# Shaping a nanobody against a DUF4440 protein

The target is a DUF4440 domain-containing protein from Rhabditida, or possibly one domain of it.

Target sequence: MALSTEQIHEILKELEVSRAADLKSKDLDRLVTNNYHPDGIMIMHGPDGVKTFYGREAHKEAVRPFLFADNTDSQLTTTYVESSRDGEFIIRCGTYQFGSSTKEHKFEVIFRKLNGKYLIYHQDVHYCPDSP

The binder is a nanobody of 120 residues, numbered sequentially along the chain rather than by an antibody scheme.

Starting design: QVQLQESGGGLVQAGGSLRLSCAASGSVSSVFIFGWYRQAPGKEREQVAGIISDGSTMYADSVKGRFTISRDNDTVYLQMNSLKPEDTAVYYCAAHTFGPDDDSSLETYWGQGTQVTVSS

Here is the predicted structure of the unmutated complex.
């Protein structure tokens, strides 16, 4: 069954609380196992290219530089959520701003259900500076 | 290959300030995060602050509000205010890069470190 918008927001809030606890633990295996789908993909957009991290071992490498800092000063705004008709996937769309930049960037994260929990299945992360 | 050289460490009384600098050279344009890390005697190295190529900054809880990371071209700074004896450590600059066309790994380059000693 598809999830209502209210149900999706409730799920995302619970996931945010759980992820915050995992980050505070400083346990890389715990963070990745609890938050990332084993078949998931993270795409990182860097200054001179794009790098794809597939699977949990690669996800550990991608998140390692962030594990020991508890937040960033980037601001995210969710503008749209939806579930697939069978409730297997949740799509979260929004915008974010880097630091003091005035430019907004679009983001999309896809969660996929595994053993009753929604895990990050597809995520784009942009580390590129603003265009001149 | 990224090469990093820290400077600006020293001895300071509690409540004082220091500014660390990290001069980066080589393939600096490939760096997506510069970080400051520290290691006290008998402790594991820990992240203190980071600055992402998109301009975002990150801080450990223990230094939030007291330390500021910034970047000007190929030099990364750590402004350390309201220093405490617990901040005594060797401070390391780090550069995290996308390495060669390898989908599964990152490369991290380290400076040699600069000592910060905060006396009570």
């Amino acid at each position: 069954m598809a999830l209502s918008t209210e149900q999706i927001h409730e799920i995302l809030k619970e996931l945010e609380v759980s992820r915050a606890a995992d980050l505070k633990s400083k346990d890389l295996d715990r963070l990745v196992t609890n938050n990332y789908h084993p078949d998931g993909i993270m795409i990182m957009h860097g200054p001179d290219g794009v790098k794809t991290f597939y699977g949990r071992e690669a996800h550990k490498e991608a998140v390692r530089p962030f594990l020991f800092a508890d937040n960033t000063d980037s601001q995210l705004t969710t503008t749209y959520v939806e579930s697939s008709r069978d409730g297997e996937f949740i799509i979260r769309c929004g915008t974010y701003q880097f630091g003091s930049s005035t430019k907004e960037h679009k983001f999309e994260v896809i969660f996929r259900k595994l053993n009753g929990k929604y895990l990050i299945y597809h995520q784009d992360v942009h580390y590129c500076p603003d265009s001149p | 290959q990224v090469q990093l050289q820290e400077s600006g460490g020293g001895l300071v009384q509690a409540g004082g300030s220091l500014r660390l600098s990290c001069a980066a050279s080589g393939s600096v344009s490939s760096v997506f995060i510069f970080g400051w890390y520290r290691q006290a005697p008998g402790k594991e190295r820990e992240q203190v602050a980071g600055i992402i190529s998109d301009g975002s900054t990150m801080y450990a809880d223990s230094v939030k509000g007291r330390f500021t990371i910034s970047r000007d071209n190929d030099t990364v700074y750590l402004q350390m205010n309201s220093l405490k004896p617990e901040d005594t450590a060797v401070y390391y600059c780090a550069a995290h890069t996308f390495g060669p066309d390898d989908d599964s790994s990152l490369e991290t380059y380290w400076g040699q470190g600069t000592q910060v000693t905060v006396s009570s």

The site spans the target's strands and turn from Met44 to Tyr54, the helix and loop from Ala58 to Asp73, and a patch around Phe98 and Tyr127. Every structure and binding effect here is computed, and none is measured.

Each step mutates the reference, meaning the best design so far, and is compared with it. Residues belong to the binder unless marked as the target's.

## 1. Positions 54 and 98

Problem: Is predicted binding diminished in the Asp54→Glu/Phe98→Trp variant?

Solution: Yes, greatly. In the reference, Phe98 of CDR3 rests against target Met44, Gly46 and Lys51, while Asp54 of CDR2 only grazes target Tyr127 and Pro129. The variant has no reliable pose. Tryptophan may be too bulky here, but either mutation could be responsible.

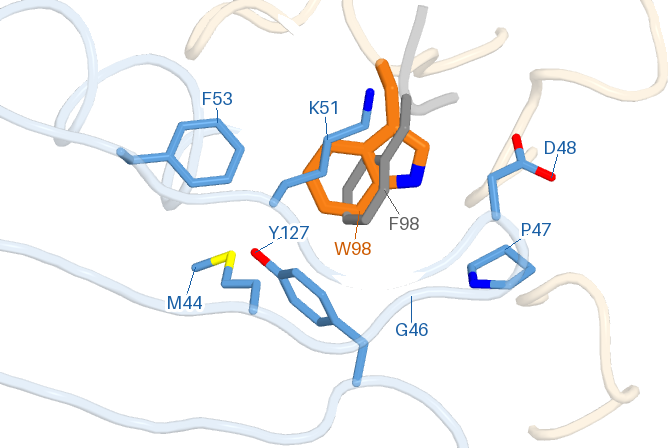
Phe98→Trp near target Met44, Gly46 and Lys51, with the old side chain gray, the new one orange and target residues blue. Throughout, dashed lines are the polar contacts of just the one model drawn; the text follows the consensus of the predictions, so the two can differ.

## 2. Position 53

Problem: What does Ser53→Asp do to predicted affinity?

Solution: It lowers it sharply. Ser53 in CDR2 hydrogen-bonds to the backbone of target Tyr127, and with aspartate the binder cannot be placed confidently. This spot may have little tolerance for anything larger than serine, especially with a charge.

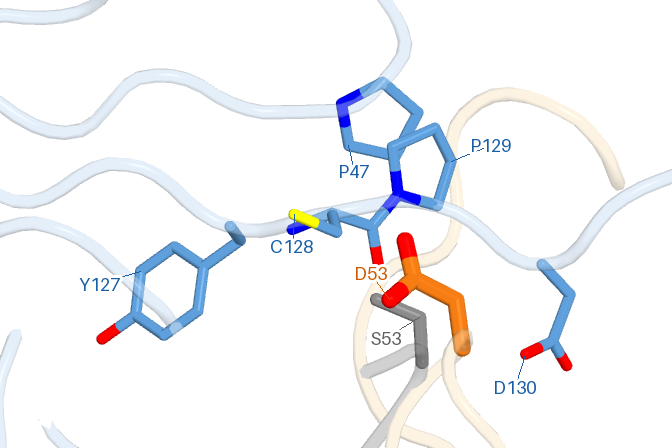
Ser53→Asp beside target Pro47, Tyr127 and Asp130.

## 3. Positions 57 and 104

Problem: Can you tell whether Thr57→Lys/Ser104→Arg tends to improve or spoil modelled binding?

Solution: It tends to spoil it badly. Thr57 in CDR2 has no lasting contact, and Ser104 in CDR3 brushes target Lys51, Phe53 and Glu61. No dependable pose emerges. Arginine could crowd that surface or repel the lysine, though such light contacts explain little.

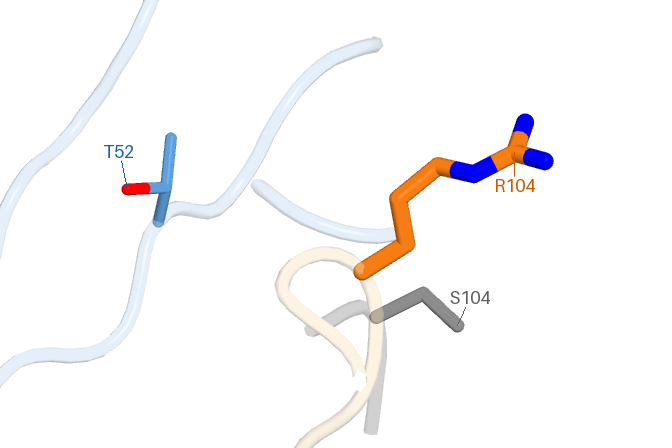
Ser104→Arg near target Thr52.

## 4. Positions 30 and 56

Problem: Does Ser30→Tyr/Ser56→Asn render the binder less effective in the prediction?

Solution: Yes, far less. Ser30 in CDR1 sits against target Asp48, and Ser56 in CDR2 skims target Phe98. Both side chains grow, and the docking becomes uncertain. Crowding at either position is plausible.

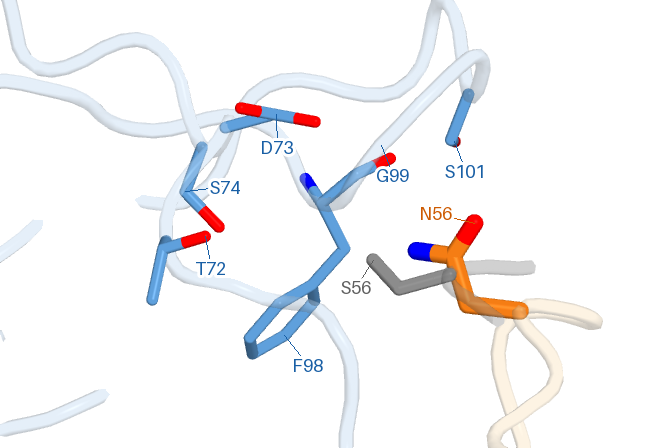
Ser56→Asn near target Asp73, Phe98 and Ser101.

## 5. Positions 30 and 102

Problem: Would Ser30→Gln/Asp102→Lys be a gain or a loss for predicted binding?

Solution: A large loss. Ser30 again gives way to a longer residue beside target Asp48, while Asp102 in CDR3 lies at the fringe of target Lys51. The model finds no convincing arrangement. Reversing the charge near that lysine may add repulsion.

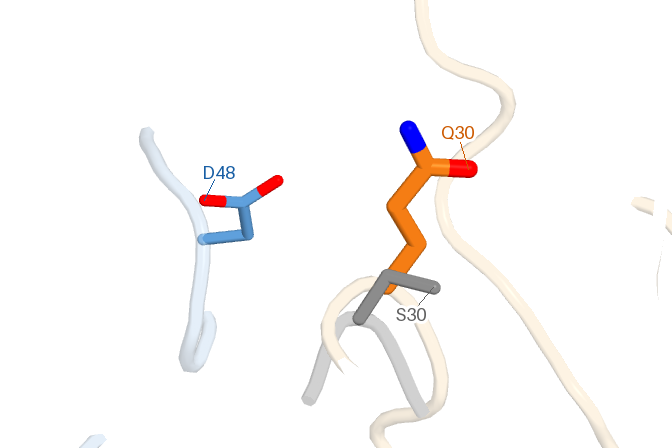
Ser30→Gln beside target Asp48.

## 6. Position 98

Problem: Suppose Phe98→Ile were present. Would we expect a poorer binder?

Solution: Yes, a poorer one. The ring that lies against target Met44, Gly46 and Lys51 is gone, and the pose becomes unreliable. Since the variants with branched isoleucine and larger tryptophan both fall behind, the surface seems to want a flat ring of phenylalanine's size.

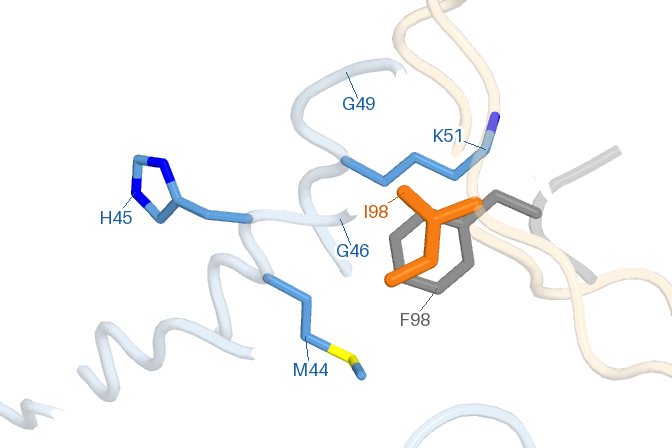
Phe98→Ile among target Met44, Gly46 and Lys51.

## 7. Position 106

Problem: Is modelled binding diminished in the Leu106→Ile variant?

Solution: No, it is enhanced, and this becomes the reference. Leu106 in CDR3 touches target Phe53, Glu61, Ala62 and Pro65, whereas isoleucine settles on Phe53 alone. Ser104 now also leans on that ring, and Met58 leaves target Ala69. The contacts do not readily explain the gain. Perhaps branching nearer the backbone steadies the loop while keeping it hydrophobic.

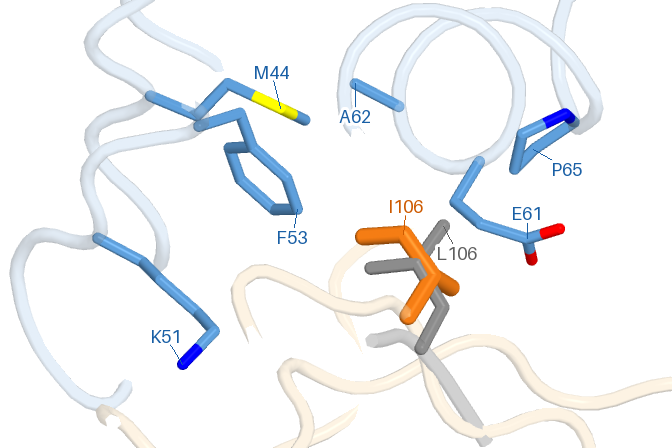
Leu106→Ile near target Phe53, Glu61, Ala62 and Pro65.

## 8. Positions 30 and 53

Problem: What does Ser30→Phe/Ser53→Ile do to computed affinity?

Solution: It lowers it steeply. Ser30 meets target Asp48, and Ser53 touches target Pro47 while bonding to the backbone of target Tyr127. With bulky hydrophobic replacements, no trustworthy pose remains. Either position may be short of room.

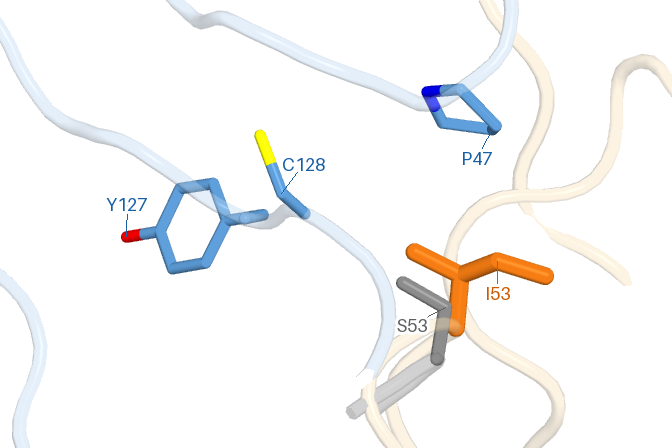
Ser53→Ile beside target Pro47, Tyr127 and Cys128.

## 9. Positions 56 and 58

Problem: Does Ser56→Thr/Met58→Leu tend to improve or spoil predicted binding?

Solution: It tends to improve it, so both CDR2 mutations join the reference. Thr56 stays on target Phe98 but lacks serine's hydrogen bond to target Ser101. Leu58 also keeps target Phe98 and trades methionine's contact with target Phe66 for Phe68. Compact, branched side chains may suit this aromatic patch, though neither can be credited alone.

Elsewhere, Ser104 gains a hydrogen bond to the backbone of target Tyr54. Asp54 and Lys64 lose their packing against target His105 and Asp73, respectively. Ser53 loses its bond to target Tyr127, which therefore looks dispensable.

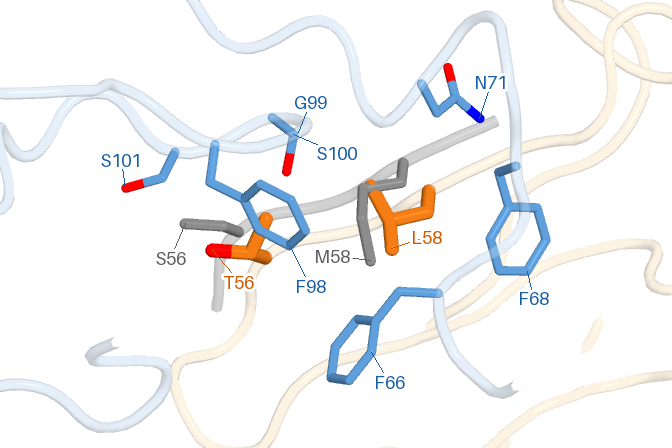
Ser56→Thr/Met58→Leu near target Phe66, Phe68, Phe98 and Ser101.

## 10. Positions 50 and 103

Problem: Does Gly50→Val/Asp103→Glu make the modelled binder less effective?

Solution: Yes, much less. Gly50 in CDR2 just reaches target Phe68, and Asp103 in CDR3 makes a backbone hydrogen bond with target Lys51. The variant cannot be docked with confidence. Glutamate keeps the charge, so its extra length or valine's bulk is the likelier trouble.

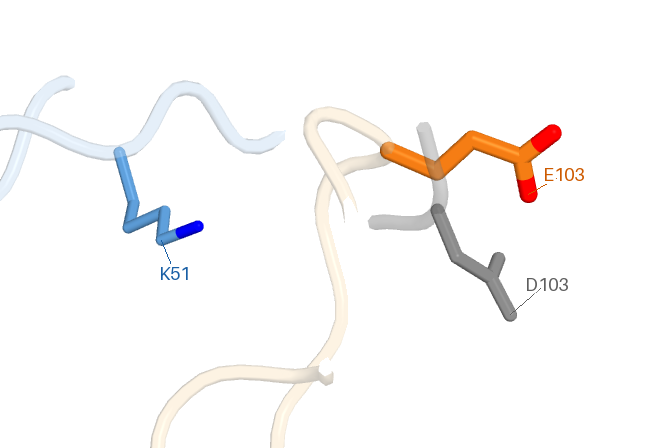
Asp103→Glu beside target Lys51.

## 11. Positions 96 and 104

Problem: Would His96→Tyr/Ser104→Pro be a predicted gain or loss?

Solution: A loss. Tyr96 in CDR3 keeps histidine's contact with target Pro65. Ser104, however, bonds to the backbone of target Thr52 and Tyr54 and rests on Phe53 between them, while proline merely brushes this strand. Proline cannot donate a hydrogen bond, which may account for the decline.

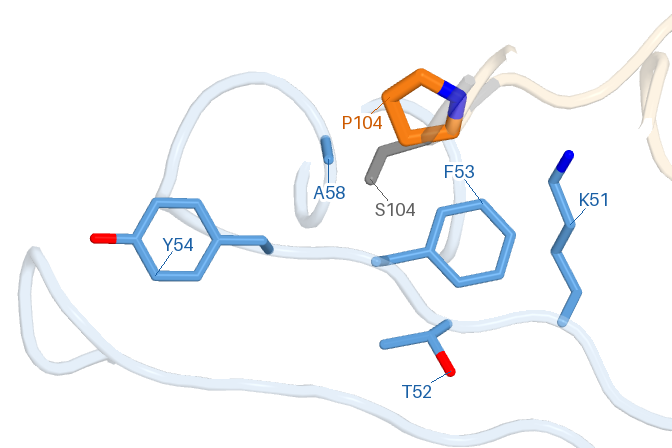
Ser104→Pro along target Thr52, Phe53 and Tyr54.

## 12. Positions 53 and 99

Problem: Suppose Ser53→Leu/Gly99→Glu were present. Would the predicted binder be poorer?

Solution: Yes, far poorer. Ser53 now only grazes target Pro47 and Cys128, and Gly99 in CDR3 bonds through its backbone to target Lys51. No secure pose is found. Leucine may crowd its neighbours, or losing glycine may deny CDR3 the bend it needs.

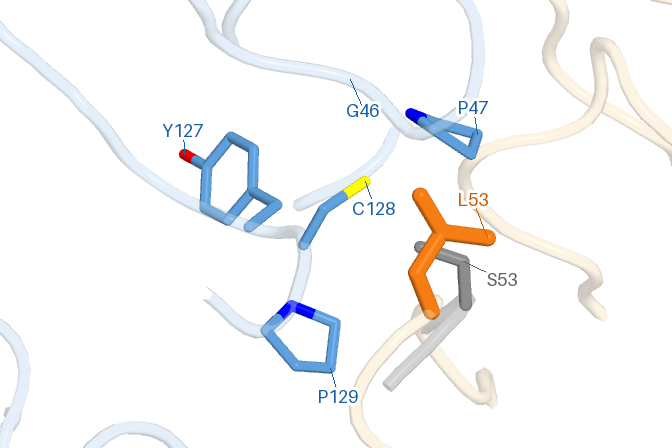
Ser53→Leu, laid onto the reference pose, near target Pro47, Tyr127 and Cys128.

## 13. Positions 30 and 32

Problem: Is computed binding diminished in the Ser30→Tyr/Phe32→Asn variant?

Solution: Yes, severely. Phe32 in CDR1 nestles among target Met44, Pro47, Pro65 and Phe66, with Ser30 lightly touching target Pro47 and Asp48. The variant's placement is uncertain. Small, polar asparagine probably cannot fill that hydrophobic hollow, and tyrosine at 30 remains suspect too.

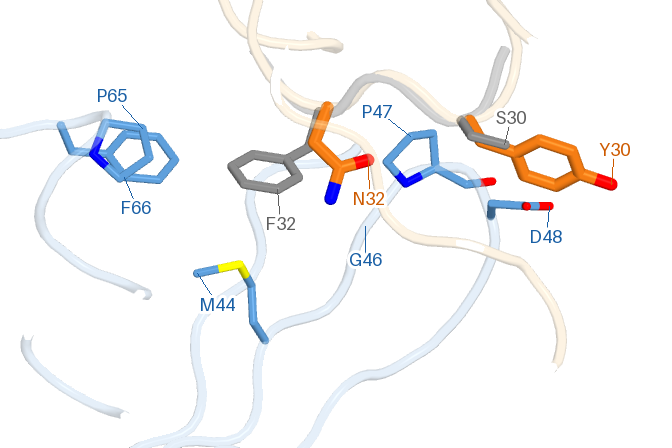
Ser30→Tyr/Phe32→Asn, laid onto the reference pose, near target Met44, Pro47, Asp48 and Phe66.

## 14. Positions 96 and 105

Problem: What does His96→Leu/Ser105→Glu do to expected affinity?

Solution: It lowers it greatly. His96 lies on target Pro65, and Ser105 in CDR3 skims target Lys51 and Phe53. The model settles on no credible pose. Leucine may fit the proline less well, or glutamate may be unwelcome near target Glu61.

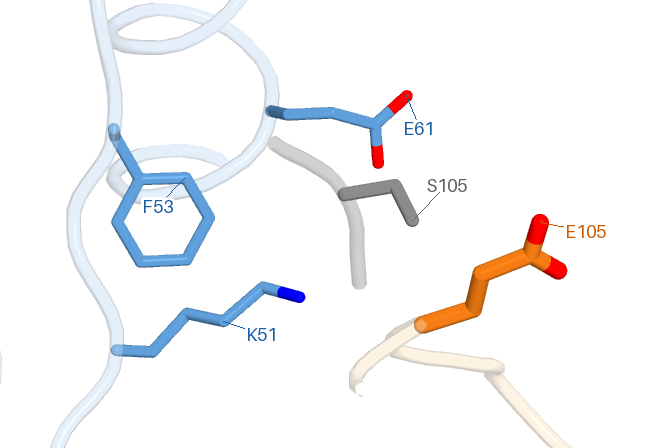
Ser105→Glu, laid onto the reference pose, near target Lys51, Phe53 and Glu61.

## 15. Positions 54 and 106

Problem: Does Asp54→Tyr/Ile106→Asn tend to improve or spoil computed binding?

Solution: It tends to spoil it badly. Where Asp54 touches target Pro129, tyrosine lies against target Lys103 and His105 and hydrogen-bonds to the latter. Ile106 rests on target Phe53 and Glu61, but asparagine holds no stable contact. Phe32 also leaves target Met44, and Pro100 and Asp103 lose their backbone bonds to target Lys51. Losing a hydrophobic anchor for CDR3 plausibly outweighs whatever tyrosine adds.

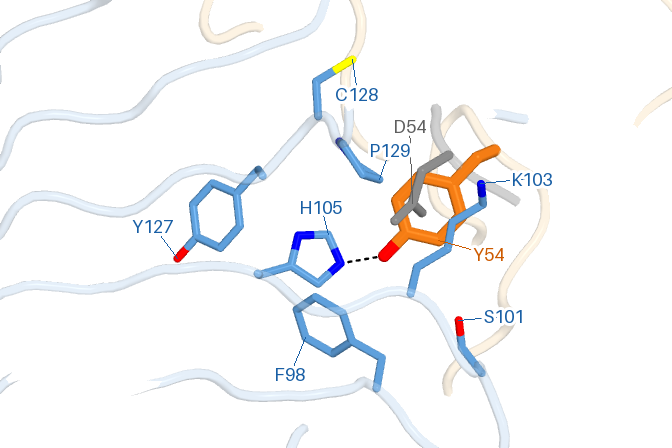
Asp54→Tyr near target Lys103, His105 and Pro129.

## 16. Positions 59 and 104

Problem: Does Tyr59→Arg/Ser104→Ala leave the binder less effective in the model?

Solution: Yes, far less. Arg59 in CDR2, like tyrosine, only skirts the target loop around Phe68 and Asp70. Ala104 loses serine's bonds to the backbone of target Thr52 and Tyr54 and its close fit on target Phe53. Framework Gln47 gains a bond to the backbone of target Phe68 but leaves target Leu67. Serine's hydroxyl seems valuable, although every replacement for it comes with a second mutation.

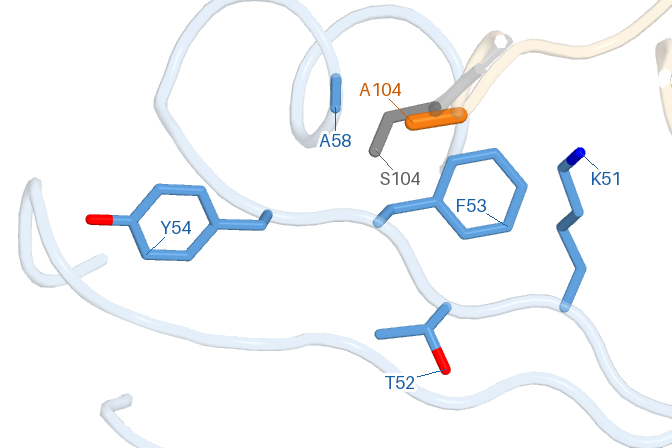
Ser104→Ala along target Thr52, Phe53 and Tyr54.

## 17. Positions 56 and 96

Problem: Would Thr56→Ser/His96→Phe be a gain or a loss for modelled binding?

Solution: A large loss. Ser56 stays on target Phe98 and recovers its bond to target Ser101, while Phe96 keeps the contact with target Pro65. Ser53 regains its bond to target Tyr127, Leu58 reaches target Ala69, and Gln47 shifts its bond from the backbone of target Pro65 to that of Phe68. However, Phe32 leaves target Met44, and Ser104 loses its bond to target Tyr54. These exchanges do not clearly explain so large a drop.

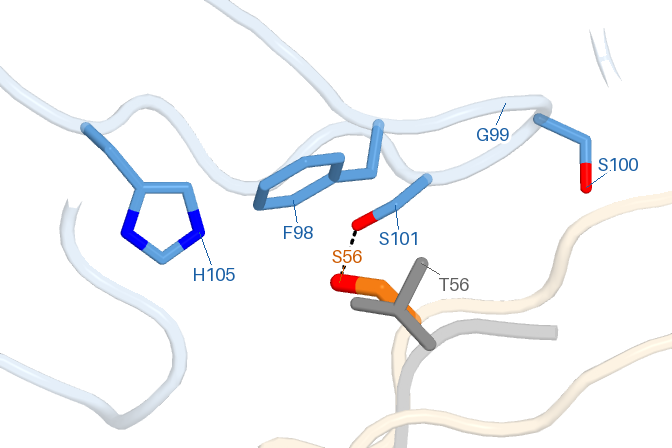
Thr56→Ser near target Phe98, Ser101 and His105.

## 18. Positions 30 and 108

Problem: Suppose Ser30→Gly/Thr108→Glu were present. Would we predict a poorer binder?

Solution: No, a better one, and both mutations are kept. Ser30 only brushes target Pro47 and Asp48, whereas glycine makes a backbone hydrogen bond to Asp48. Thr108 in CDR3 has no steady partner, but glutamate just reaches target Arg64. Leu58 gains target Ala69 and Tyr59 pairs backbones with target Asp70, while Gln47 loses its contacts with target Arg64 and Leu67. Glycine may let CDR1 approach more closely, and glutamate may attract the arginine; their shares cannot be separated.

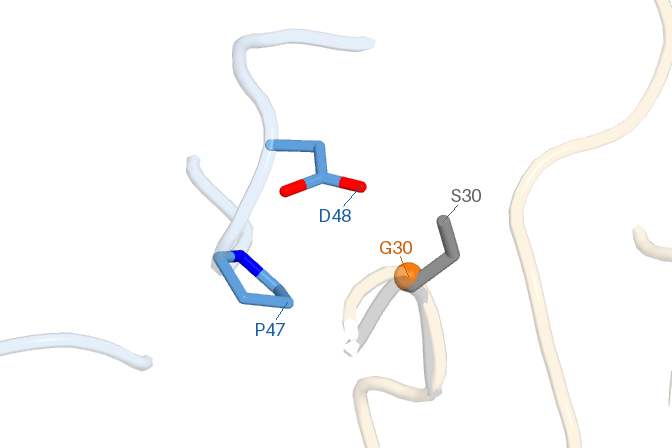
Ser30→Gly beside target Pro47 and Asp48.

## What this target wants

The best design carries Ser30→Gly/Ser56→Thr/Met58→Leu/Leu106→Ile/Thr108→Glu. It is predicted to bind far better than the starting design, with a confidently modelled interface.

Final design: QVQLQESGGGLVQAGGSLRLSCAASGSVSGVFIFGWYRQAPGKEREQVAGIISDGTTLYADSVKGRFTISRDNDTVYLQMNSLKPEDTAVYYCAAHTFGPDDDSSIEEYWGQGTQVTVSS

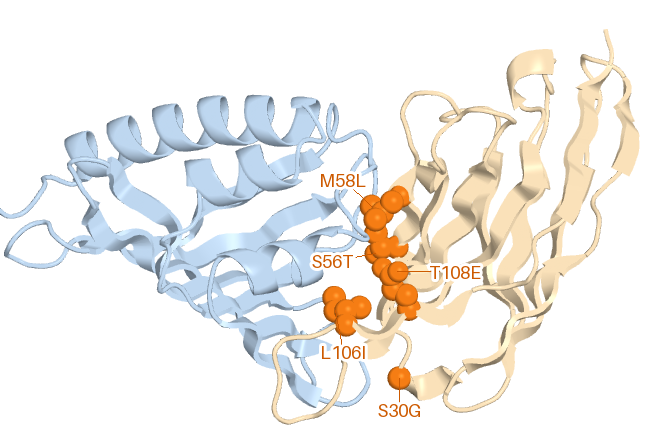
The final complex, with the target pale blue, the binder pale orange and the side chains that differ from the start as orange spheres.

The predictions favor a hydrophobic centre: Phe32 and Phe98 around target Met44, Ile33 on target Pro65 and Phe66, and Ile106 on target Phe53. In CDR2, Ile52, Thr56 and Leu58 gather around target Phe98. Histidine at 96, against target Pro65, belongs to better designs than any of its replacements.

They also favor a CDR3 that follows the target's strand closely. Gly99, Pro100 and Asp103 make backbone bonds to target Lys51, Asp103 adds a salt bridge, and Ser104 bonds to the backbone of target Thr52 and Tyr54. At the rim, Asp54 bonds to target Lys103 and His105, and framework Lys64 pairs with target Asp70 and Asp73.

Finally, the predictions favor small residues, glycine at 30 and serine at 53. They argue against bulk at those positions, polar replacements at 32 or 106, a different shape at 98, and positive charge near target Lys51. Only the preferences at 53 and 98, and that for isoleucine over leucine at 106, rest on single mutations. The others are inferred from paired mutations or modelled contacts.